User: The target is an MmcQ/YjbR family DNA-binding protein from Burkholderia: MTSNPLSSPANDQPLGAAASRHADRYAPRIEAGGIVFHLRLAGGLRVEHIGIPFECRGRVFAIHRAPLLGVMQASRYDVADAATGWSIAGLRGDSVDEARAIALEALGRLSPAEWQRKFREMAKRS
The starting nanobody, numbered sequentially, is: QVQLVESGGGLVQPGGSLRLSCAASGFNMNVVILSWVRQAPGEGFEWVSSINPVGQTHDGDSAKGRFTTSRDDAKNTLYLQMSNLQPEDTGVYYCATQDIISPDDDDYSWGQGTQVTVSS

Predicted structure:
Amino acid sequence: MTSNPLSSPANDQPLGAAASRHADRYAPRIEAGGIVFHLRLAGGLRVEHIGIPFECRGRVFAIHRAPLLGVMQASRYDVADAATGWSIAGLRGDSVDEARAIALEALGRLSPAEWQRKFREMAKRS
Amino acid sequence: QVQLVESGGGLVQPGGSLRLSCAASGFNMNVVILSWVRQAPGEGFEWVSSINPVGQTHDGDSAKGRFTTSRDDAKNTLYLQMSNLQPEDTGVYYCATQDIISPDDDDYSWGQGTQVTVSS
């Protein structure tokens, strides 16, 4: 393992971000991008929505909070397929990171053939 | 081809316990949500609980604090452990399954249900 070189004093912010390892779980972080997509709701309603994107097998998904459930289901982040706006059923977390991790694990269980078939079927039902 | 068969229902007194089972076959359990749904006499269906492929459970108000949902994918079985049962828990309990990649409505497969009756 390479030890830390001494050549970085010029960009030496103190490792204050690293030093905040003292568990500032409320510290903000910047996500490098958002996605605007059109979420499908009950009754065929489509609404413009913003989420935090992630990719799985080249397909983009969005982590978001449901527009009408923010208070009733505390700390609930849902997952949607960005292209179609359909929810990915039952994949949700209490944080963005948890929702992403749960979604990647569950989606990763599909075989390539299952993946292609399921998303083709989902697109047809749009 | 998809089959879901519930069992373990019966007659119990208030405060009693039951464990329901749902034997599943004909599909890949690794990629489905499994749910318990119930219907009281003369009423609509009520969602009781769900468990996703990674083992995370989501309980409806009726299950909170009294029912425990689990899955054993090696045995292709979904379970509902019910405790402190009350007369309002009376109904037919169904096992249902849905692929995680589904439009938000109607690719559920359902079992035939098992009757739970809570009466003194």
How does it sit?

Advisor: All structures and binding effects here are computed, not measured. The binder's CDR3 supplies Ile100, which pairs backbones with target Ala89, and Ile101, which rests against target Leu110, Lys118, Phe119 and Met122. CDR1 and CDR2 cover the target's Gly90 loop and the helix around Arg109.

User: Tell me if proline in place of the binder's Asp99 compromises binding.

Advisor: Yes, severely, by prediction. Asp99 forms a salt bridge with target Lys118, and with proline no reliable pose emerges. Losing the charge or constraining the backbone could be responsible.

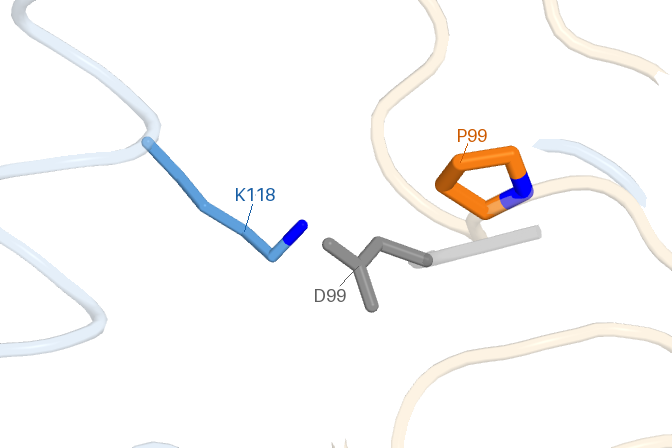
Proline in place of Asp99 near target Lys118, with the old side chain gray, the new orange and target residues blue. Throughout, dashed lines are the polar contacts of just the one model drawn; the text goes by what most predictions agree on, which may be fewer bonds.

User: True or false: threonine in place of Val31, valine in place of Ile33 and proline in place of Ser102 strengthen binding.

Advisor: True, predicted binding improves, making this the current lead. Thr31 keeps target Leu110 but leaves Arg109, Val33 only grazes target Ala89 and Gly90, and Pro103 gains a backbone hydrogen bond to target Arg125. Pro102 may steady CDR3, but no edit is isolated.

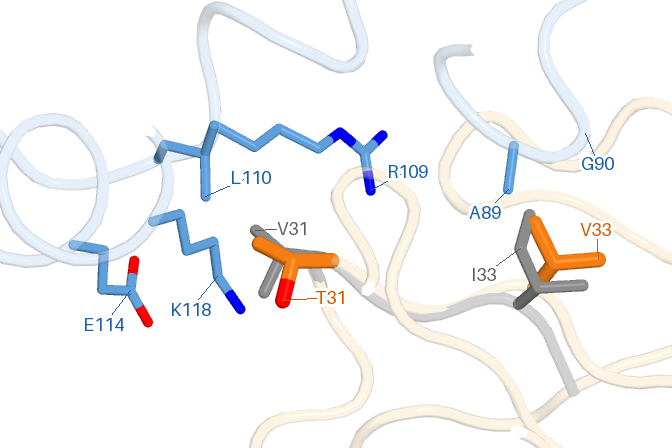
Thr31 and Val33 with target Ala89, Gly90, Arg109 and Leu110.

User: Could you say whether it attaches better with serine in place of Thr31, valine in place of Gln56 and valine in place of Ile100?

Advisor: No, far less well in the model, with no dependable pose. The edits may cost Thr31's contact with target Leu110, Gln56's hydrogen bond to target Arg92, and Ile100's packing against target Leu91 and Ala106.

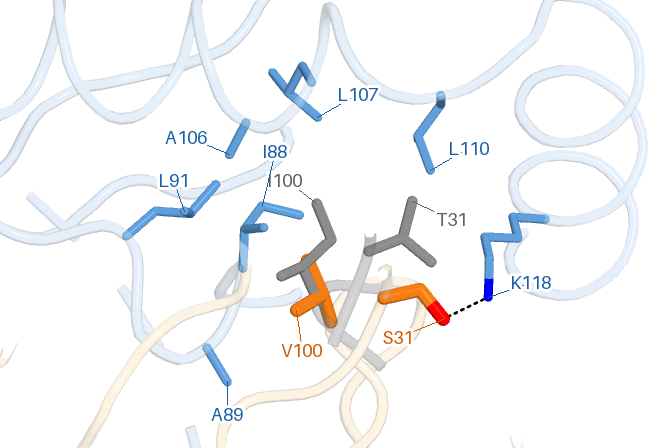
Val100 and Ser31 with target Leu91, Ala106 and Leu110.

User: Do phenylalanine in place of Val33, leucine in place of Ile101 and phenylalanine in place of Pro102 improve binding?

Advisor: No, predicted binding is much worse, and placement is uncertain. The rings might crowd the interface, or leucine might fit differently against target Phe119 and Met122.

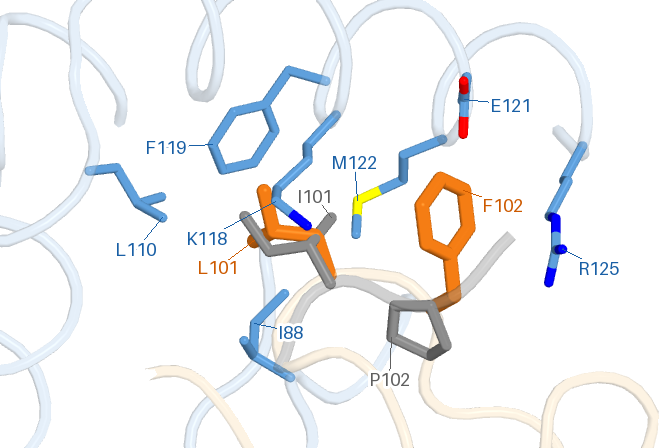
Leu101 and Phe102 with target Phe119, Met122 and Arg125.

User: Tell me if glutamate in place of Pro53, glutamate in place of His58 and tryptophan in place of Asp104 compromise binding.

Advisor: Yes, heavily, the model says, finding no convincing pose. In the current lead, Pro53's backbone bonds to target Arg109 and His58 leans on target Arg92. Adding acids near those arginines is evidently not enough here.

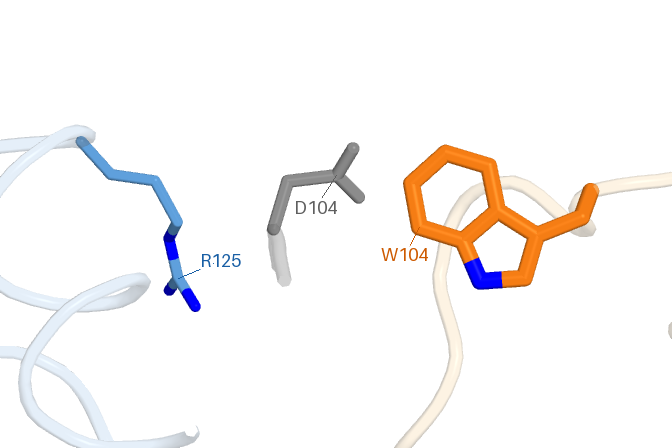
Trp104 near target Arg125, laid onto the earlier pose.

User: True or false: isoleucine in place of Val54 strengthens binding.

Advisor: False; predicted binding is essentially unchanged, so Val54 stays. Isoleucine keeps target Ile102, Glu105 and Ala106 and reaches Arg109, but Pro103's bond to target Arg125 disappears, perhaps offsetting the gain.

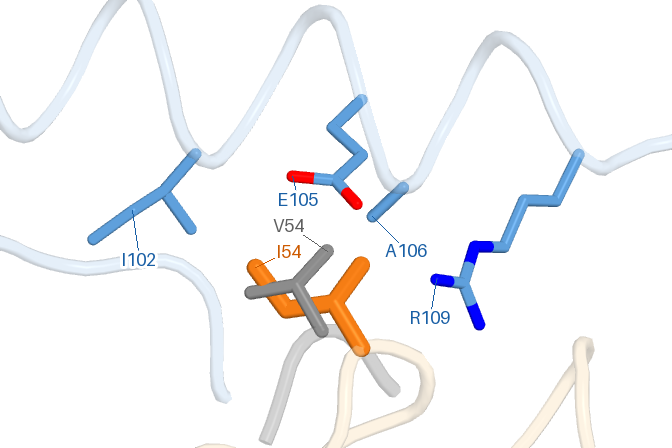
Ile54 with target Ile102, Glu105, Ala106 and Arg109.

User: Does it attach better with alanine in place of Val33?

Advisor: No, it is predicted to attach far less well, without a settled pose. Valine's slight contact with target Ala89 and Gly90 hardly explains this; it may support the binder's own loops.

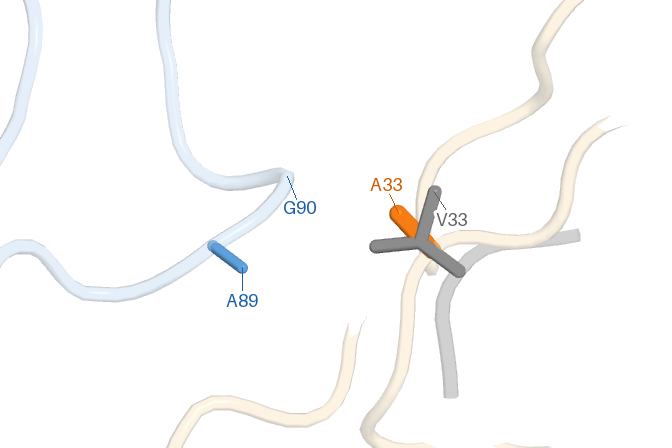
Ala33 with target Ala89 and Gly90.

User: Do asparagine in place of Val54, tyrosine in place of Ile100 and methionine in place of Asp105 improve binding?

Advisor: No, modelled binding is much worse, with no trustworthy pose. Asparagine puts a polar group where valine meets target Ile102, and tyrosine may be too large beside target Leu91.

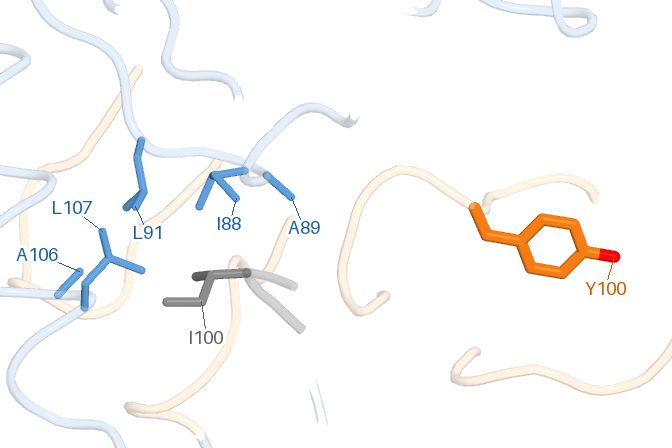
Tyr100 with target Ala89, Leu91 and Ala106, laid onto the earlier pose.

User: Tell me if arginine in place of Pro53, phenylalanine in place of Pro103 and serine in place of Asp105 compromise binding.

Advisor: Yes, predicted binding falls sharply and the pose is unresolved. Both prolines make backbone hydrogen bonds, to target Arg109 and Arg125 respectively, and replacing them may loosen the loops.

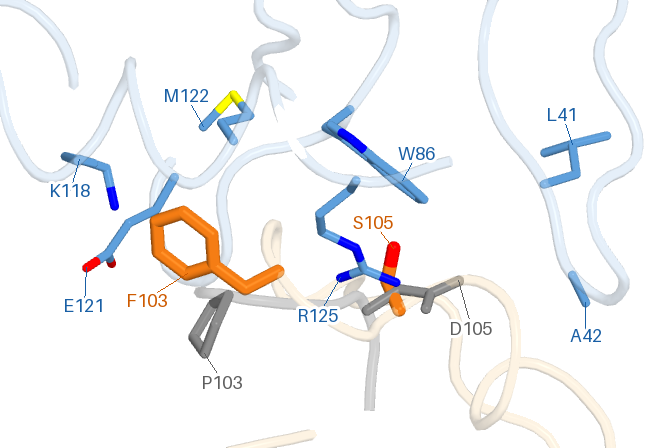
Phe103 and Ser105 with target Trp86, Met122 and Arg125.

User: True or false: serine in place of Asp104 strengthens binding.

Advisor: True, computed binding improves, and this becomes the current lead. Either residue only brushes target Arg125, but Ile100 now packs against target Ala89. CDR3 may settle better, though the contacts leave the cause unclear.

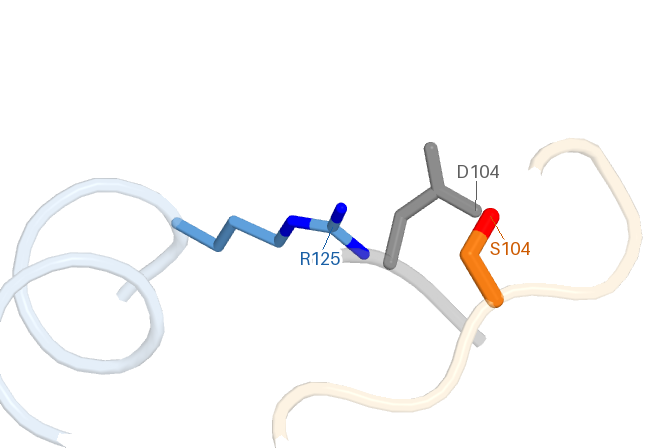
Ser104 near target Arg125.

User: Could you say whether it attaches better with histidine in place of Asn28, tryptophan in place of Pro53 and methionine in place of Gln98?

Advisor: No, the prediction is far worse. Trp53 reaches target Ala106, Leu110 and Lys118, and Met98 meets target Ala89. However, the pose shifts, and position 28 loses its bond to target Glu114. Tryptophan's bulk may displace the binder.

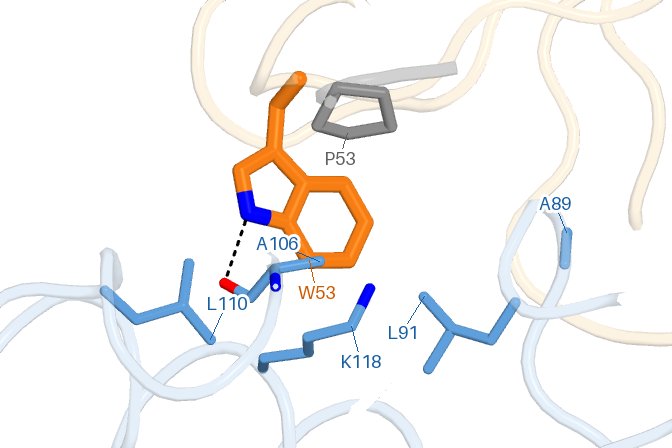
Trp53 with target Ala106, Leu110 and Lys118.

User: Do arginine in place of Asn30, tyrosine in place of Val54 and aspartate in place of Gln56 improve binding?

Advisor: No, expected binding is much worse, with no clear pose. Arg30 could repel target Arg109, tyrosine could crowd the helix, and aspartate cannot donate a hydrogen bond to target Arg92's backbone as glutamine can.

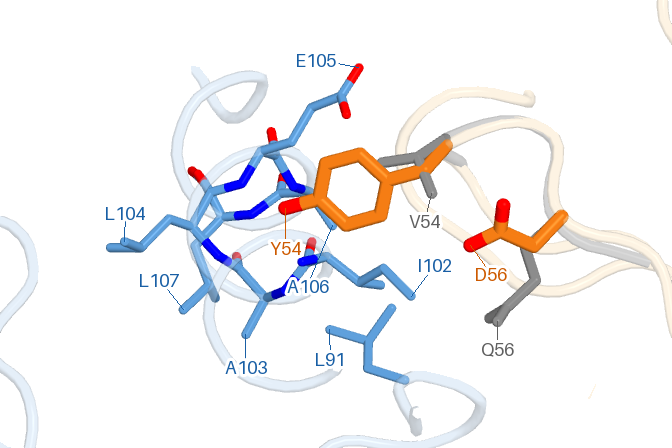
Tyr54 and Asp56 with target Leu91, Glu105 and Ala106, laid onto the earlier pose.

User: Tell me if serine in place of Asn30, tyrosine in place of Val32 and proline in place of Asp105 compromise binding.

Advisor: They don't; they strengthen predicted binding, and this is now the current lead. Ser30's backbone bonds to target Arg109, where asparagine only packed, and Tyr32 skims target Lys118. Pro105 rests on target Trp86 and Arg125, where aspartate had no lasting contact. Together these seem to outweigh Asn28 losing target Glu114.

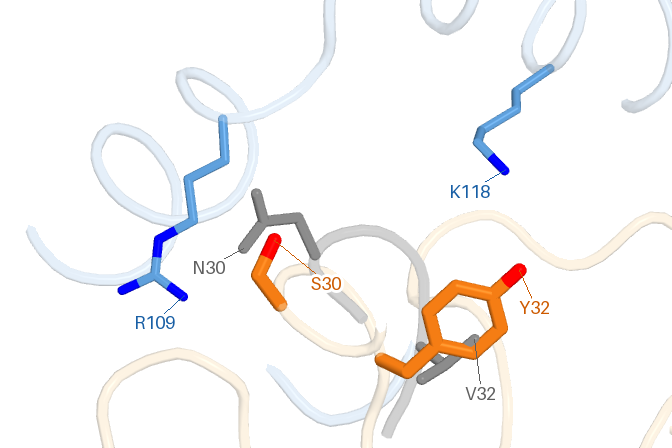
Ser30 and Tyr32 with target Arg109 and Lys118.

User: True or false: serine in place of Ile100 strengthens binding.

Advisor: False; predicted binding gets far weaker. The backbone pairing with target Ala89 survives, but packing against target Leu91 and Ala106 vanishes, suggesting that this site needs a hydrophobic side chain.

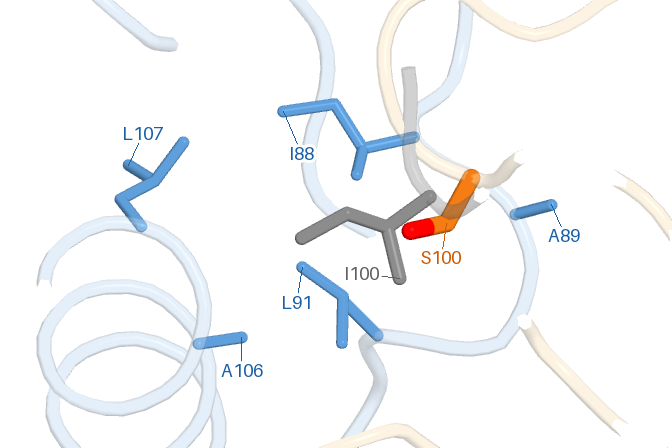
Ser100 with target Ala89, Leu91 and Ala106.

User: Does it attach better with glycine in place of Thr31, leucine in place of Tyr32 and aspartate in place of Asn52?

Advisor: No, far less well in the model, which cannot place it reliably. Glycine has no side chain to cover target Arg109 and Leu110, and aspartate may not replace Asn52's hydrogen bond to target Gly90's backbone.

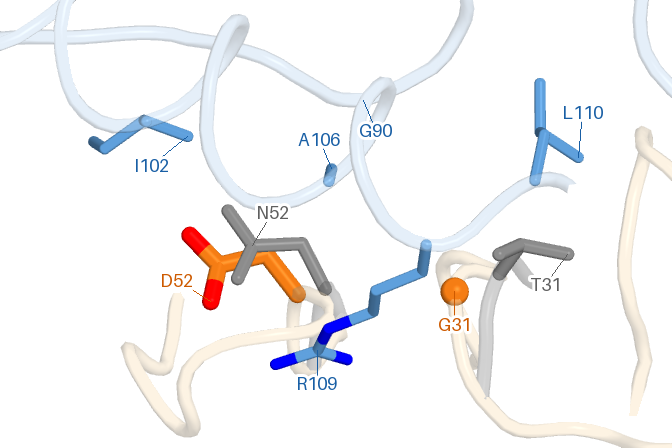
Gly31 and Asp52 with target Gly90, Arg109 and Leu110, laid onto the earlier pose.

User: Do leucine in place of Gln98, aspartate in place of Ser104 and tryptophan in place of Pro105 improve binding?

Advisor: No, predicted binding is much worse. Yet Leu98 keeps target Ala89, Asp104 forms a salt bridge with target Arg125, and Trp105 holds target Trp86 while trading Arg125 for Ser87 and Ala89. The contacts don't explain the drop, though it agrees with the earlier preference for Ser104.

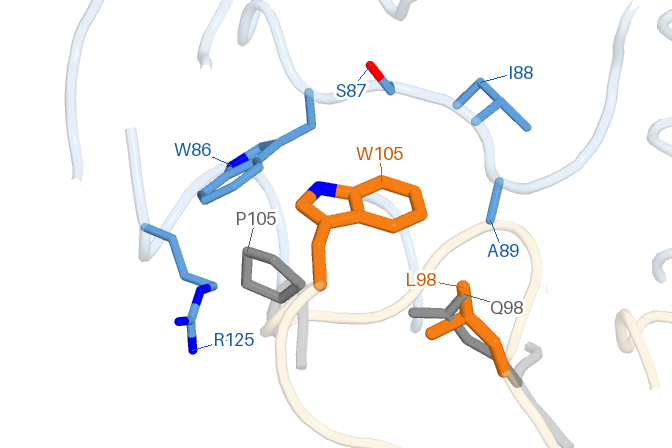
Trp105 and Leu98 with target Trp86, Ala89 and Arg125.

User: Tell me if phenylalanine in place of His58, valine in place of Ile101 and threonine in place of Pro103 compromise binding.

Advisor: Yes, predicted binding is weaker. Phe58 remains peripheral and Thr103 meets target Glu121. The shorter Val101 loses target Leu107, and Pro105 leaves target Trp86; either loss could contribute.

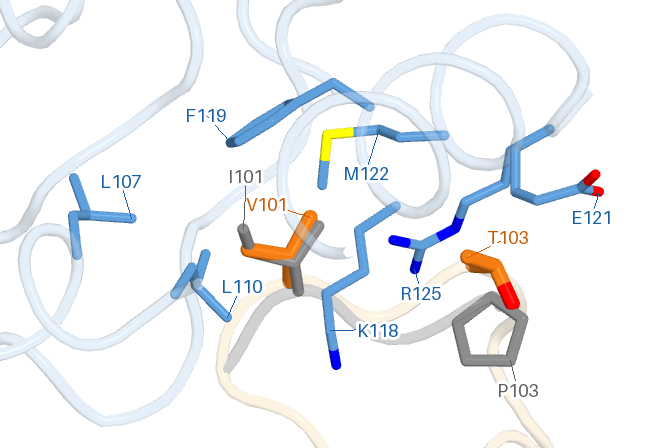
Val101 and Thr103 with target Leu107, Phe119 and Glu121.

User: True or false: tyrosine in place of Pro53, leucine in place of Ile101 and glutamate in place of Pro103 strengthen binding.

Advisor: False; computed binding gets far weaker. Tyr53 adds hydrogen bonds to the backbone of target Ala89 and Leu91, but Ile100 loses target Leu91. Leu101 trades target Leu107 for Ile88, and Glu103 approaches target Glu121, probably repelling it.

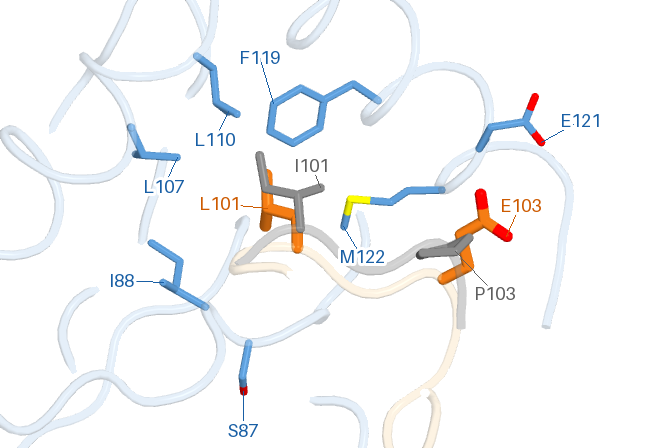
Leu101 and Glu103 with target Ile88, Leu107 and Glu121.

User: Which design is best overall?

Advisor: The current lead, carrying Ser30, Thr31, Tyr32, Val33, Pro102, Ser104 and Pro105, is predicted to bind far better than the start, with a confident pose: QVQLVESGGGLVQPGGSLRLSCAASGFNMSTYVLSWVRQAPGEGFEWVSSINPVGQTHDGDSAKGRFTTSRDDAKNTLYLQMSNLQPEDTGVYYCATQDIIPPSPDDYSWGQGTQVTVSS

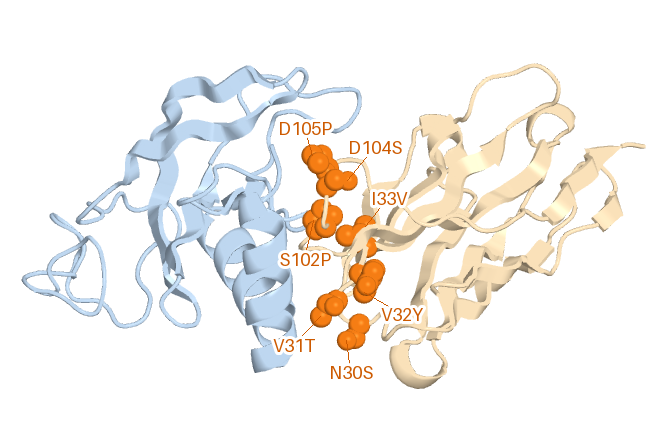
The final complex, target pale blue and binder pale orange, with changed side chains as orange spheres.

User: What does this target want from a binder?

Advisor: The predictions favor a hydrophobic centre, with the binder's Ile100 against target Leu91 and Ala106, and Ile101 against target Leu107, Phe119 and Met122. Valine or isoleucine at 54 suits the target's helix. Around these, Asp99 pairs with target Lys118, framework Asp73 with target Arg109, and Asn52 with target Gly90. The backbones of Ser30 and Pro53 also hold target Arg109, while Thr31 covers target Leu110. Near target Trp86 and Arg125, the favored design has prolines at 102, 103 and 105, and serine at 104.

The predictions argue against proline at 99, alanine at 33 and serine at 100. Less certainly, since those edits come in groups, they also disfavor bulky or charged replacements for Pro53 and an acid beside target Glu121.